# Side-chain replacements in an antibody Fv against a HicB family protein

The target was a HicB family protein from Peptoniphilus.

Target sequence: MKLLKYKNLSGSYTFDSRDNVYIGKILGIEGFFSFFGDTEEEAIQDFREACKCYLEYSEPSVKD

Starting Fv, with VH and VL each numbered sequentially: VH: EVQLVQSGAEVKKPGSSVKVSCKASGGTFRDLTISWVRQAPGQGLEWMGVIDLFKGKTNYAQKFQGRVTITADESTSTAYMELSSLRSEDTAVYYCARFDYDDGEKDSWGQGTLVTVSS VL: NFMLTQPHSVSESPGKTVTISCTRSSGKIRRFPVQWYQQRPGSAPTTVIYEFIKRASGVPDRFSGSIDSSSNSASLTISGLKTEDEADYYCQSYDIVRSATVFGGGTKLTVL

Computed backbone of the complex, before any changes:
């Protein structure tokens, strides 16, 4: 498991060998907001896109 | 592991209110997020609302806004759901459930409380 | 707000495989982790899959979850179907804007 950062958001991801996919989530928020990729690089890029999408929702519940 | 035990079945008349309790054990109550979900006979699961005990915030499904109140008593580790202005279509099994945003494996459900609304 | 749409019922013979779909009507399903619950008659729901693909403790390996971004859906697959798998199955996800939980309509699985 590796930690990612985008602005004030953090994420973590792992590799699922059953489905051959990297899957992750944004940490420290109310609810789940996830990302995934077929490669590690794609997952990291999808994390950035997920963070942009989350911030566009104007959700005030980012966990401190 | 969090366990949720609910109050017993109730029979109510239309226009009255019901308050169902949900006692939590096996965790730190103040850290829990407790949702209320109901299931009418032969129907699916319907989310009613939630209390985030850590933040002290509630949110309600729009369908129930104005009729549902979710509260908690930390001294007894008990959450409550009160539904007012009852109608016959409110007849359902009412569940409390703990959903964990950081770890979905920790989800747990109460046993359910049947509320029957009849004239 | 959004809906999660499941087939009303599915059936199959013991030993075969079934797949139950869960399609999100708006917003990208890949952003909002999907859980799957099993409910036997007269019982509270129990978790079988969380976070799209992870099996809950004690759930047999023949239960698996998956996601299809192109159809905006998640799926529960049960292989080696057993009569004890006969139950109602619900998918669930989040509306992060409203801090709300949304359930699918449920799927009745019959094992013939």
């Amino acid at each position: 498991m590796k930690l990612l950062k985008y602005k004030n958001l953090s994420g973590s991801y792992t590799f699922d060998s059953r489905d051959n996919v990297y899957i992750g989530k944004i940490l420290g928020i109310e609810g789940f907001f996830s990302f995934f990729g077929d490669t590690e690089e794609e997952a990291i890029q999808d994390f950035r896109e997920a963070c942009k999408c989350y911030l566009e929702y104007s959700e005030p519940s980012v966990k401190d | 592991e969090v366990q949720l035990v609910q109050s017993g079945a109730e029979v109510k008349k239309p226009g009255s209110s019901v308050k169902v309790s949900c006692k939590a054990s096996g965790g730190t109550f103040r850290d829990l997020t407790i949702s209320w979900v109901r299931q009418a006979p032969g129907q699916g699961l319907e989310w009613m609302g939630v209390i985030d005990l850590f933040k002290g915030k509630t949110n309600y499904a729009q369908k129930f806004q104005g009729r549902v109140t979710i509260t908690a008593d930390e001294s007894t580790s008990t959450a409550y759901m009160e539904l007012s202005s009852l109608r016959s279509e409110d007849t359902a099994v009412y569940y409390c459930a703990r959903f964990d945003y950081d770890d979905g494996e920790k989800d747990s459900w109460g046993q359910g409380t049947l509320v029957t609304v009849s004239s | 707000n959004f809906m999660l749409t499941q087939p009303h019922s599915v059936s199959e013979s013991p030993g075969k495989t079934v797949t139950i779909s869960c399609t999100r009507s708006s917003g990208k399903i890949r952003r909002f982790p999907v859980q799957w619950y099993q409910q036997r008659p007269g019982s509270a729901p129990t978790t079988v899959i969380y976070e799209f693909i992870k099996r809950a403790s004690g759930v047999p390996d023949r239960f698996s979850g998956s996601i299809d971004s192109s159809s905006n859906s998640a799926s529960l697959t049960i292989s080696g179907l057993k009569t004890e798998d006969e139950a109602d199955y619900y998918c669930q996800s989040y509306d992060i804007v409203r801090s709300a939980t949304v359930f699918g309509g449920g799927t009745k699985l019959t094992v013939l």

All structures and binding effects described here were computed, not measured.

## VL CDR1 and CDR3 at the target's aromatic residues

Round 1 combined VL Arg31Trp and VL Ile96Val. Arg31, in CDR1, lay against target Phe33 and Ala50, hydrogen-bonded with Ser34 and formed a salt bridge with Asp46. Ile96, in CDR3, touched target Phe33, Tyr54 and Tyr57. Predicted affinity roughly matched that of the parent, the best design so far, which was retained.

Trp31 added contacts with target Glu49 and Cys53, while Val96 reached target Phe32 but lost both tyrosines. A gain and a loss may have cancelled.

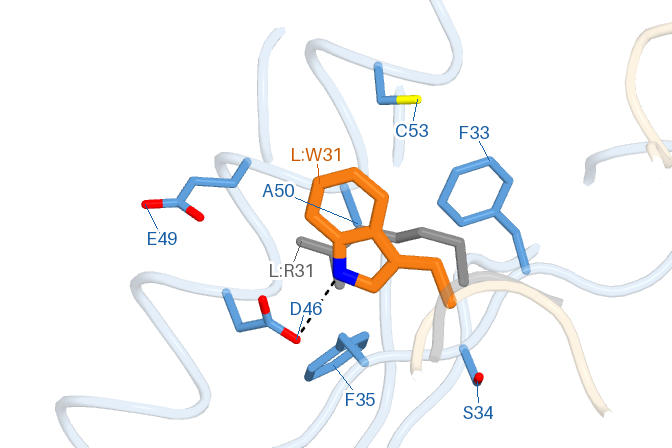
VL Arg31Trp, with the old side chain gray, the new one orange, and target residues including Phe33, Asp46, Glu49 and Cys53 blue. Throughout, dashed lines are the polar contacts of just the one model drawn; the text counts only contacts that most of the models share.

Round 2 made VL Tyr94Trp in CDR3, where the tyrosine only grazed target Phe32. According to the prediction, the Fv held the target better, and this variant became the parent. Trp94 rested against that phenylalanine, probably because its larger ring system spanned a gap that tyrosine left open.

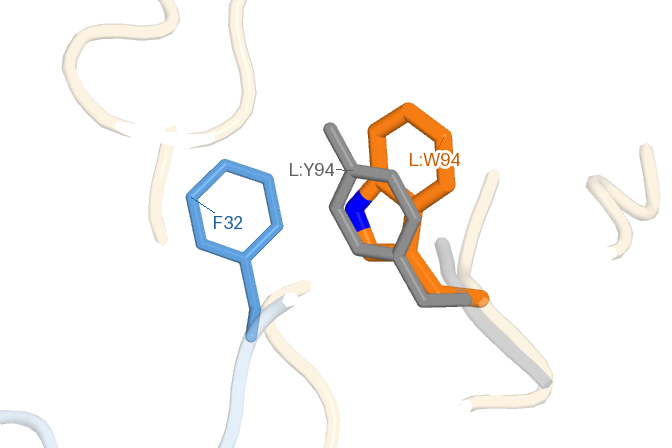
VL Tyr94Trp beside target Phe32.

## Around target Ser34, Asp46 and Lys25

Round 3 tested VL Arg30Tyr in CDR1. The arginine hydrogen-bonded through its backbone to target Ser34, lay against Phe36 and paired with Asp46. The computed effect on binding was strongly unfavorable, and the parent stayed. The variant could not be placed reliably on the target, so loss of the salt bridge is only a plausible explanation.

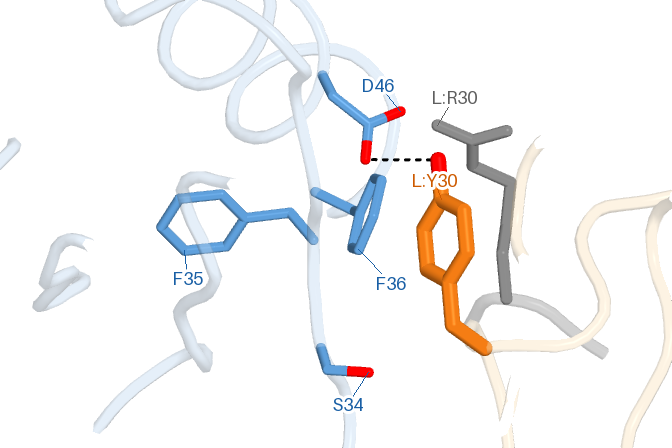
VL Arg30Tyr with target Ser34, Phe35, Phe36 and Asp46.

Round 4 paired VL Arg30Asp, at the same site, with VH Asp102Tyr in CDR3, where the aspartate's backbone hydrogen-bonded to target Lys25. Predicted affinity fell far below the parent's, and neither replacement was kept. No dependable bound structure emerged. An aspartate facing target Asp46 would be expected to repel it, but the VH replacement may also have contributed.

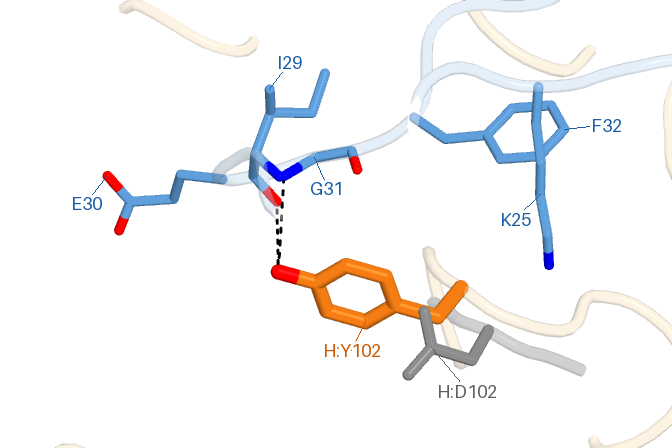
VH Asp102Tyr with target Lys25, Ile29, Glu30, Gly31 and Phe32.

Round 5 tried VL Arg30Ile, exchanging the partner of target Phe36 and Asp46 for a branched hydrocarbon. The Fv was predicted to hold the target much less well, so Arg30 remained. The binding geometry was again uncertain. Isoleucine cannot pair with a carboxylate, and hydrophobic bulk apparently did not compensate.

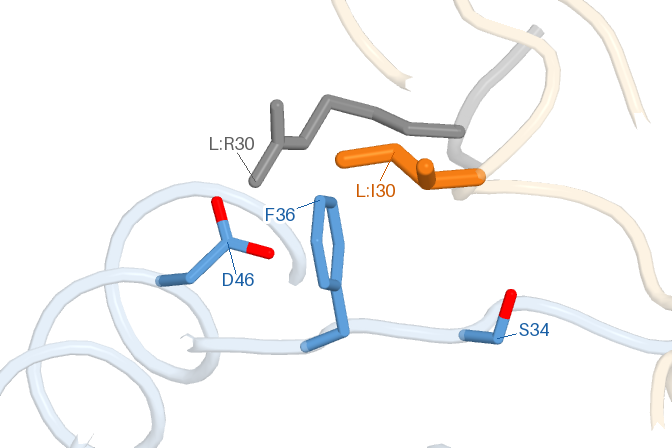
VL Arg30Ile with target Ser34, Phe36 and Asp46.

## VL CDR1 and CDR2 at the target's helix and strands

Round 6 combined VL Arg31Trp with VL Lys54Tyr. Arg31 contacted target Phe33, Ser34, Asp46 and Ala50, whereas Lys54, in CDR2, had no consistent partner on the target. The modelled effect on binding was strongly favorable, and both replacements entered the parent.

Trp31 kept the backbone pairing with target Ser34, traded the Asp46 salt bridge for a hydrogen bond, and extended across the helix to Glu49 and Cys53. Tyr54 brushed target Thr14 and Ile23. Elsewhere, VH Asp102 gained contact with target Leu27 and a hydrogen bond to the Gly28 backbone. Covering more of the helix may have helped, but Trp31 had made the same contacts in round 1 without a net gain, and neither replacement was tested alone.

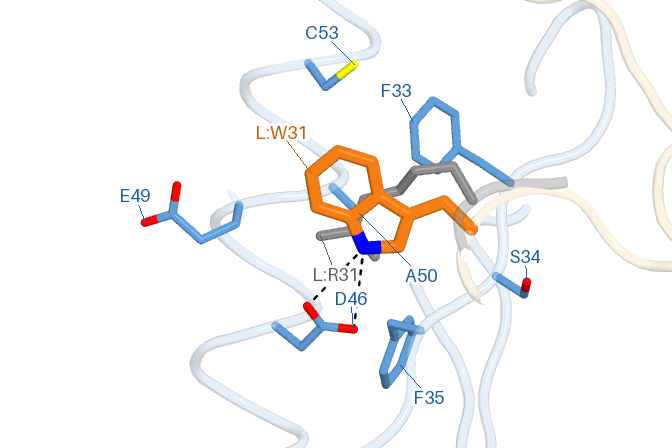
VL Arg31Trp with target Phe33, Ser34, Asp46, Glu49, Ala50 and Cys53.

Round 7 made VL Tyr54Phe, removing the hydroxyl from the ring that skimmed target Thr14 and Ile23. Predicted affinity was about level with the parent's, and Tyr54 stayed. Phe54 settled against target Ile23, and the similar result suggested that the hydroxyl mattered little.

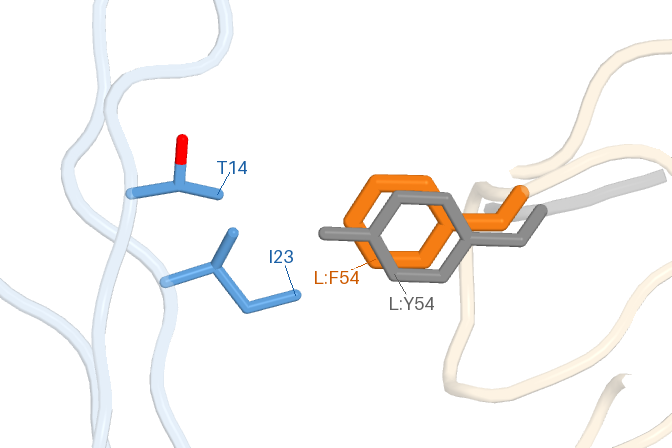
VL Tyr54Phe beside target Thr14 and Ile23.

## The CDR3 loops and VL CDR1 along the target's central segment

Round 8 introduced VH Asp102Leu. In the parent, this aspartate touched target Leu27 and made hydrogen bonds with Lys25 and Gly28. The prediction gave the Fv a much weaker hold, and the replacement was dropped. Leu102 made only glancing contact with target Lys25, and VH Tyr101 lost its contact with target Glu30. Leucine resembles aspartate in shape, but its side chain cannot accept a hydrogen bond, which probably left this target loop poorly anchored.

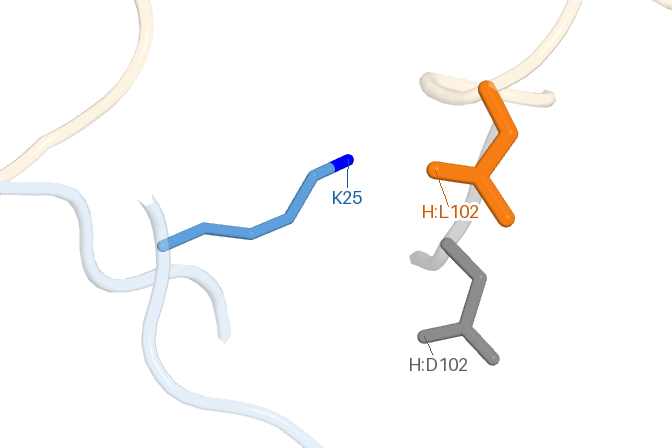
VH Asp102Leu near target Lys25, with the parent superimposed on the new pose.

Round 9 joined VH Tyr101Phe to VL Ile96Pro. Tyr101 covered target Glu30, Gly31 and Phe32, and Ile96 met target Phe33, Tyr54 and Tyr57. The computed effect was strongly unfavorable, leaving the parent unchanged.

Phe101 retained only target Phe32, Pro96 lost target Tyr54, and VH Asp102 let go of target Leu27 and Gly28. The missing hydroxyl, proline's constraint on the backbone, or both could have been responsible.

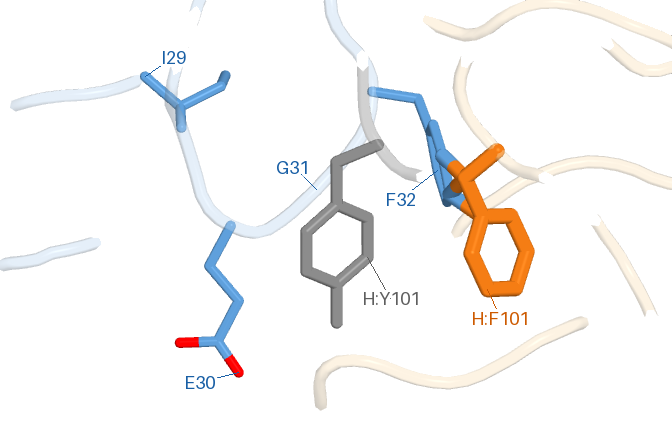
VH Tyr101Phe with target Ile29, Glu30, Gly31 and Phe32.

Round 10 tested VL Arg30Leu, at the residue contacting target Ser34, Phe36 and Asp46. Modelled affinity dropped far below that of the parent, which was kept. Leu30 held on to target Phe36 alone. The Fv shifted, with VL Lys28 forming salt bridges to target Asp46 and Glu49 while VH CDR3 lost contacts with target Lys25, Leu27 and Glu30. Arg30 therefore seemed to help position the whole Fv, a role that new salt bridges nearby did not fill.

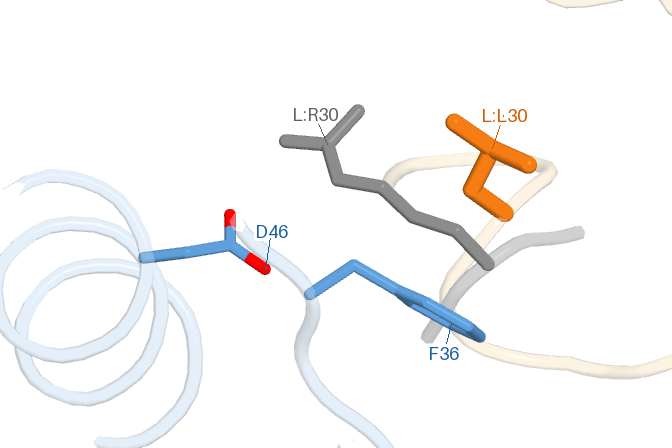
VL Arg30Leu with target Phe36 and Asp46.

Round 11 combined VH Tyr101His and VL Trp94Gly. Both original rings lay against target Gly31 and Phe32, and Tyr101 also reached target Glu30. The Fv was predicted to grip the target far less well, and both replacements were discarded. His101 scarcely reached target Phe32, Gly94 made no lasting contact, and VH Lys57 lost a salt bridge with target Glu30. Shrinking both side chains probably uncovered the target loop, although their shares of the loss could not be separated.

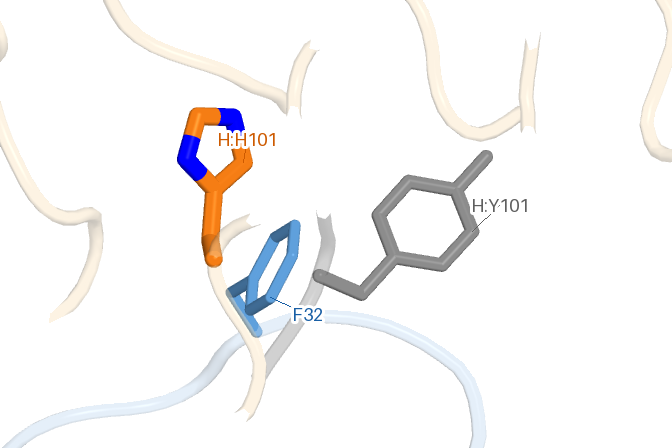
VH Tyr101His near target Phe32, with the parent overlaid on the new pose.

Round 12 paired VH Asp100Gly with VL Arg30Lys. Asp100, in CDR3, lightly touched target Phe32, while Arg30 engaged target Ser34, Phe36 and Asp46. The predicted effect on binding was highly unfavorable, and the parent stood.

Lys30 preserved the arginine's contacts, including the salt bridge, but VH Tyr101 lost target Glu30 and Gly31, and VH Lys57 lost target Glu30. Glycine may have loosened VH CDR3, though a cost from lysine could not be excluded.

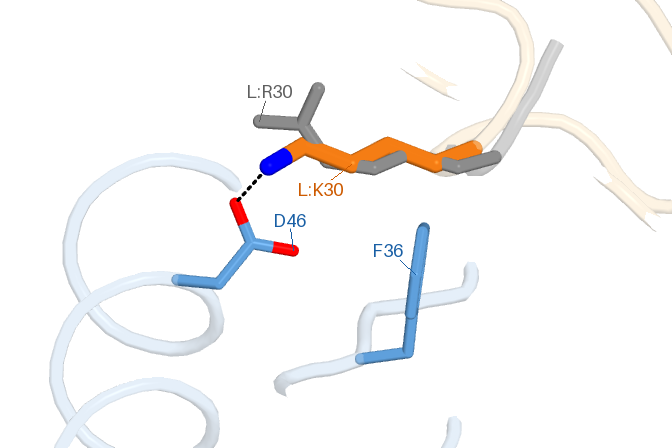
VL Arg30Lys with target Phe36 and Asp46.

Round 13 made VH Asp103Thr and VL Phe32Leu. Asp103, in CDR3, grazed target Lys25, and VL Phe32, in CDR1, leaned on target Phe33. Computed affinity was far lower than the parent's, so neither was carried forward. With no reliable model of the complex, the loss could not be traced to particular contacts.

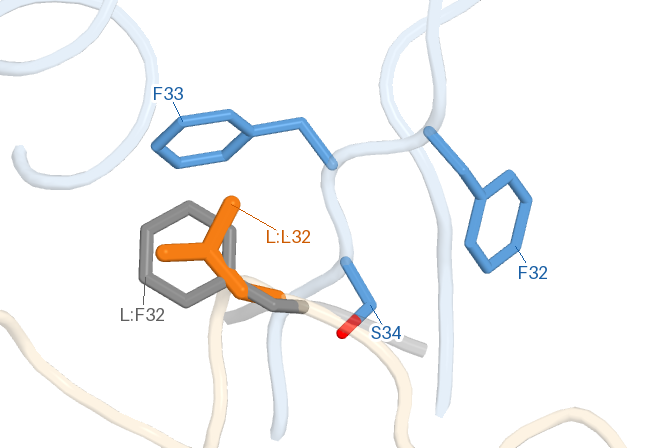
VL Phe32Leu with target Phe32, Phe33 and Ser34.

Round 14 tried VL Phe32Tyr, adding a hydroxyl to the ring beside target Phe33. According to the prediction, the Fv held the target much more weakly, and phenylalanine was retained. Tyr32 still met target Phe33, although VH Asp102 lost packing with target Leu27, as did VL Glu51 with target Lys25. These changes did not readily explain so large a loss. The site may tolerate a polar group poorly.

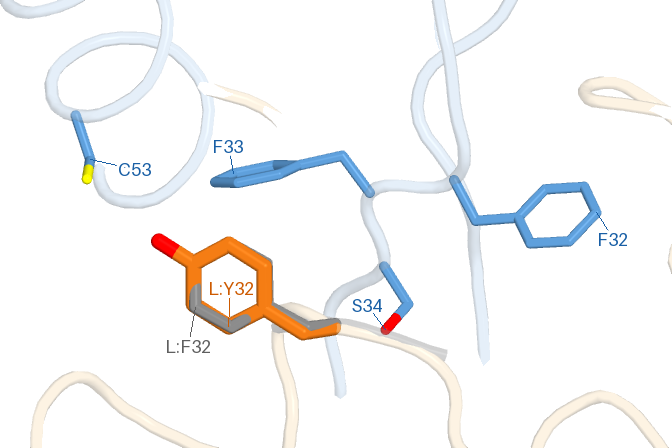
VL Phe32Tyr with target Phe32, Phe33, Ser34 and Cys53.

## The CDR2 loops at target Glu30 and Ile23

Round 15 combined VH Asp52Asn and VL Ile53Leu. Asp52 sat near the like charge of target Glu30, and Ile53 lay against target Asp16 and Ile23. The computed effect on binding was favorable, and both replacements were kept.

Asn52 hydrogen-bonded to target Glu30, plausibly turning a repulsion into an attraction with little change in size. Leu53 preserved the isoleucine's packing and added a backbone hydrogen bond to target Arg18, a bond also seen in some Ile53 designs. Neither replacement's contribution was isolated.

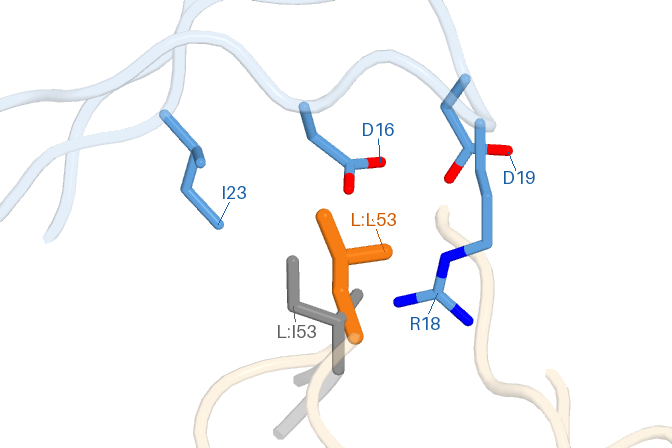
VL Ile53Leu with target Asp16, Arg18, Asp19 and Ile23.

## The whole interface

The best design carried VH Asp52Asn and VL Arg31Trp, Ile53Leu, Lys54Tyr and Tyr94Trp. Its interface was modelled with confidence, and its predicted binding ranked far above that of the starting Fv.

Best design: VH: EVQLVQSGAEVKKPGSSVKVSCKASGGTFRDLTISWVRQAPGQGLEWMGVINLFKGKTNYAQKFQGRVTITADESTSTAYMELSSLRSEDTAVYYCARFDYDDGEKDSWGQGTLVTVSS VL: NFMLTQPHSVSESPGKTVTISCTRSSGKIRWFPVQWYQQRPGSAPTTVIYEFLYRASGVPDRFSGSIDSSSNSASLTISGLKTEDEADYYCQSWDIVRSATVFGGGTKLTVL

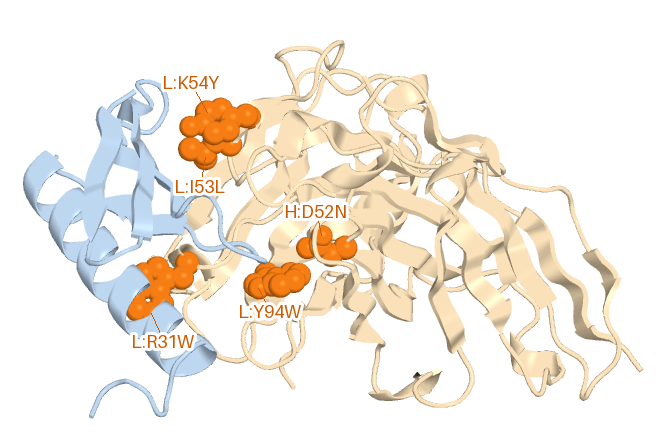
The final complex, with the target pale blue, the Fv pale orange and side chains that differ from the start as orange spheres.

The predictions favored a VL CDR1 with arginine at 30 to pair with target Asp46 and phenylalanine at 32 against target Phe33. They also favored tryptophan at VL 31 over the helix when accompanied by tyrosine or phenylalanine at VL 54.

Around target Gly31 and Phe32, they preferred the large aromatic side chains of VL Trp94 and VH Tyr101, with VH Asp102 accepting a hydrogen bond from the same loop. A neutral amide at VH 52 facing target Glu30 was favored together with leucine at VL 53. Isoleucine at VL 96 maintained contact with target Tyr54 and Tyr57.

The predictions argued against uncharged replacements at VL 30, a hydroxyl on the VL 32 ring and leucine at VH 102. Less directly, paired replacements cautioned against an acid at VL 30, smaller rings at VH 101, and glycine or proline at the CDR3 positions tested.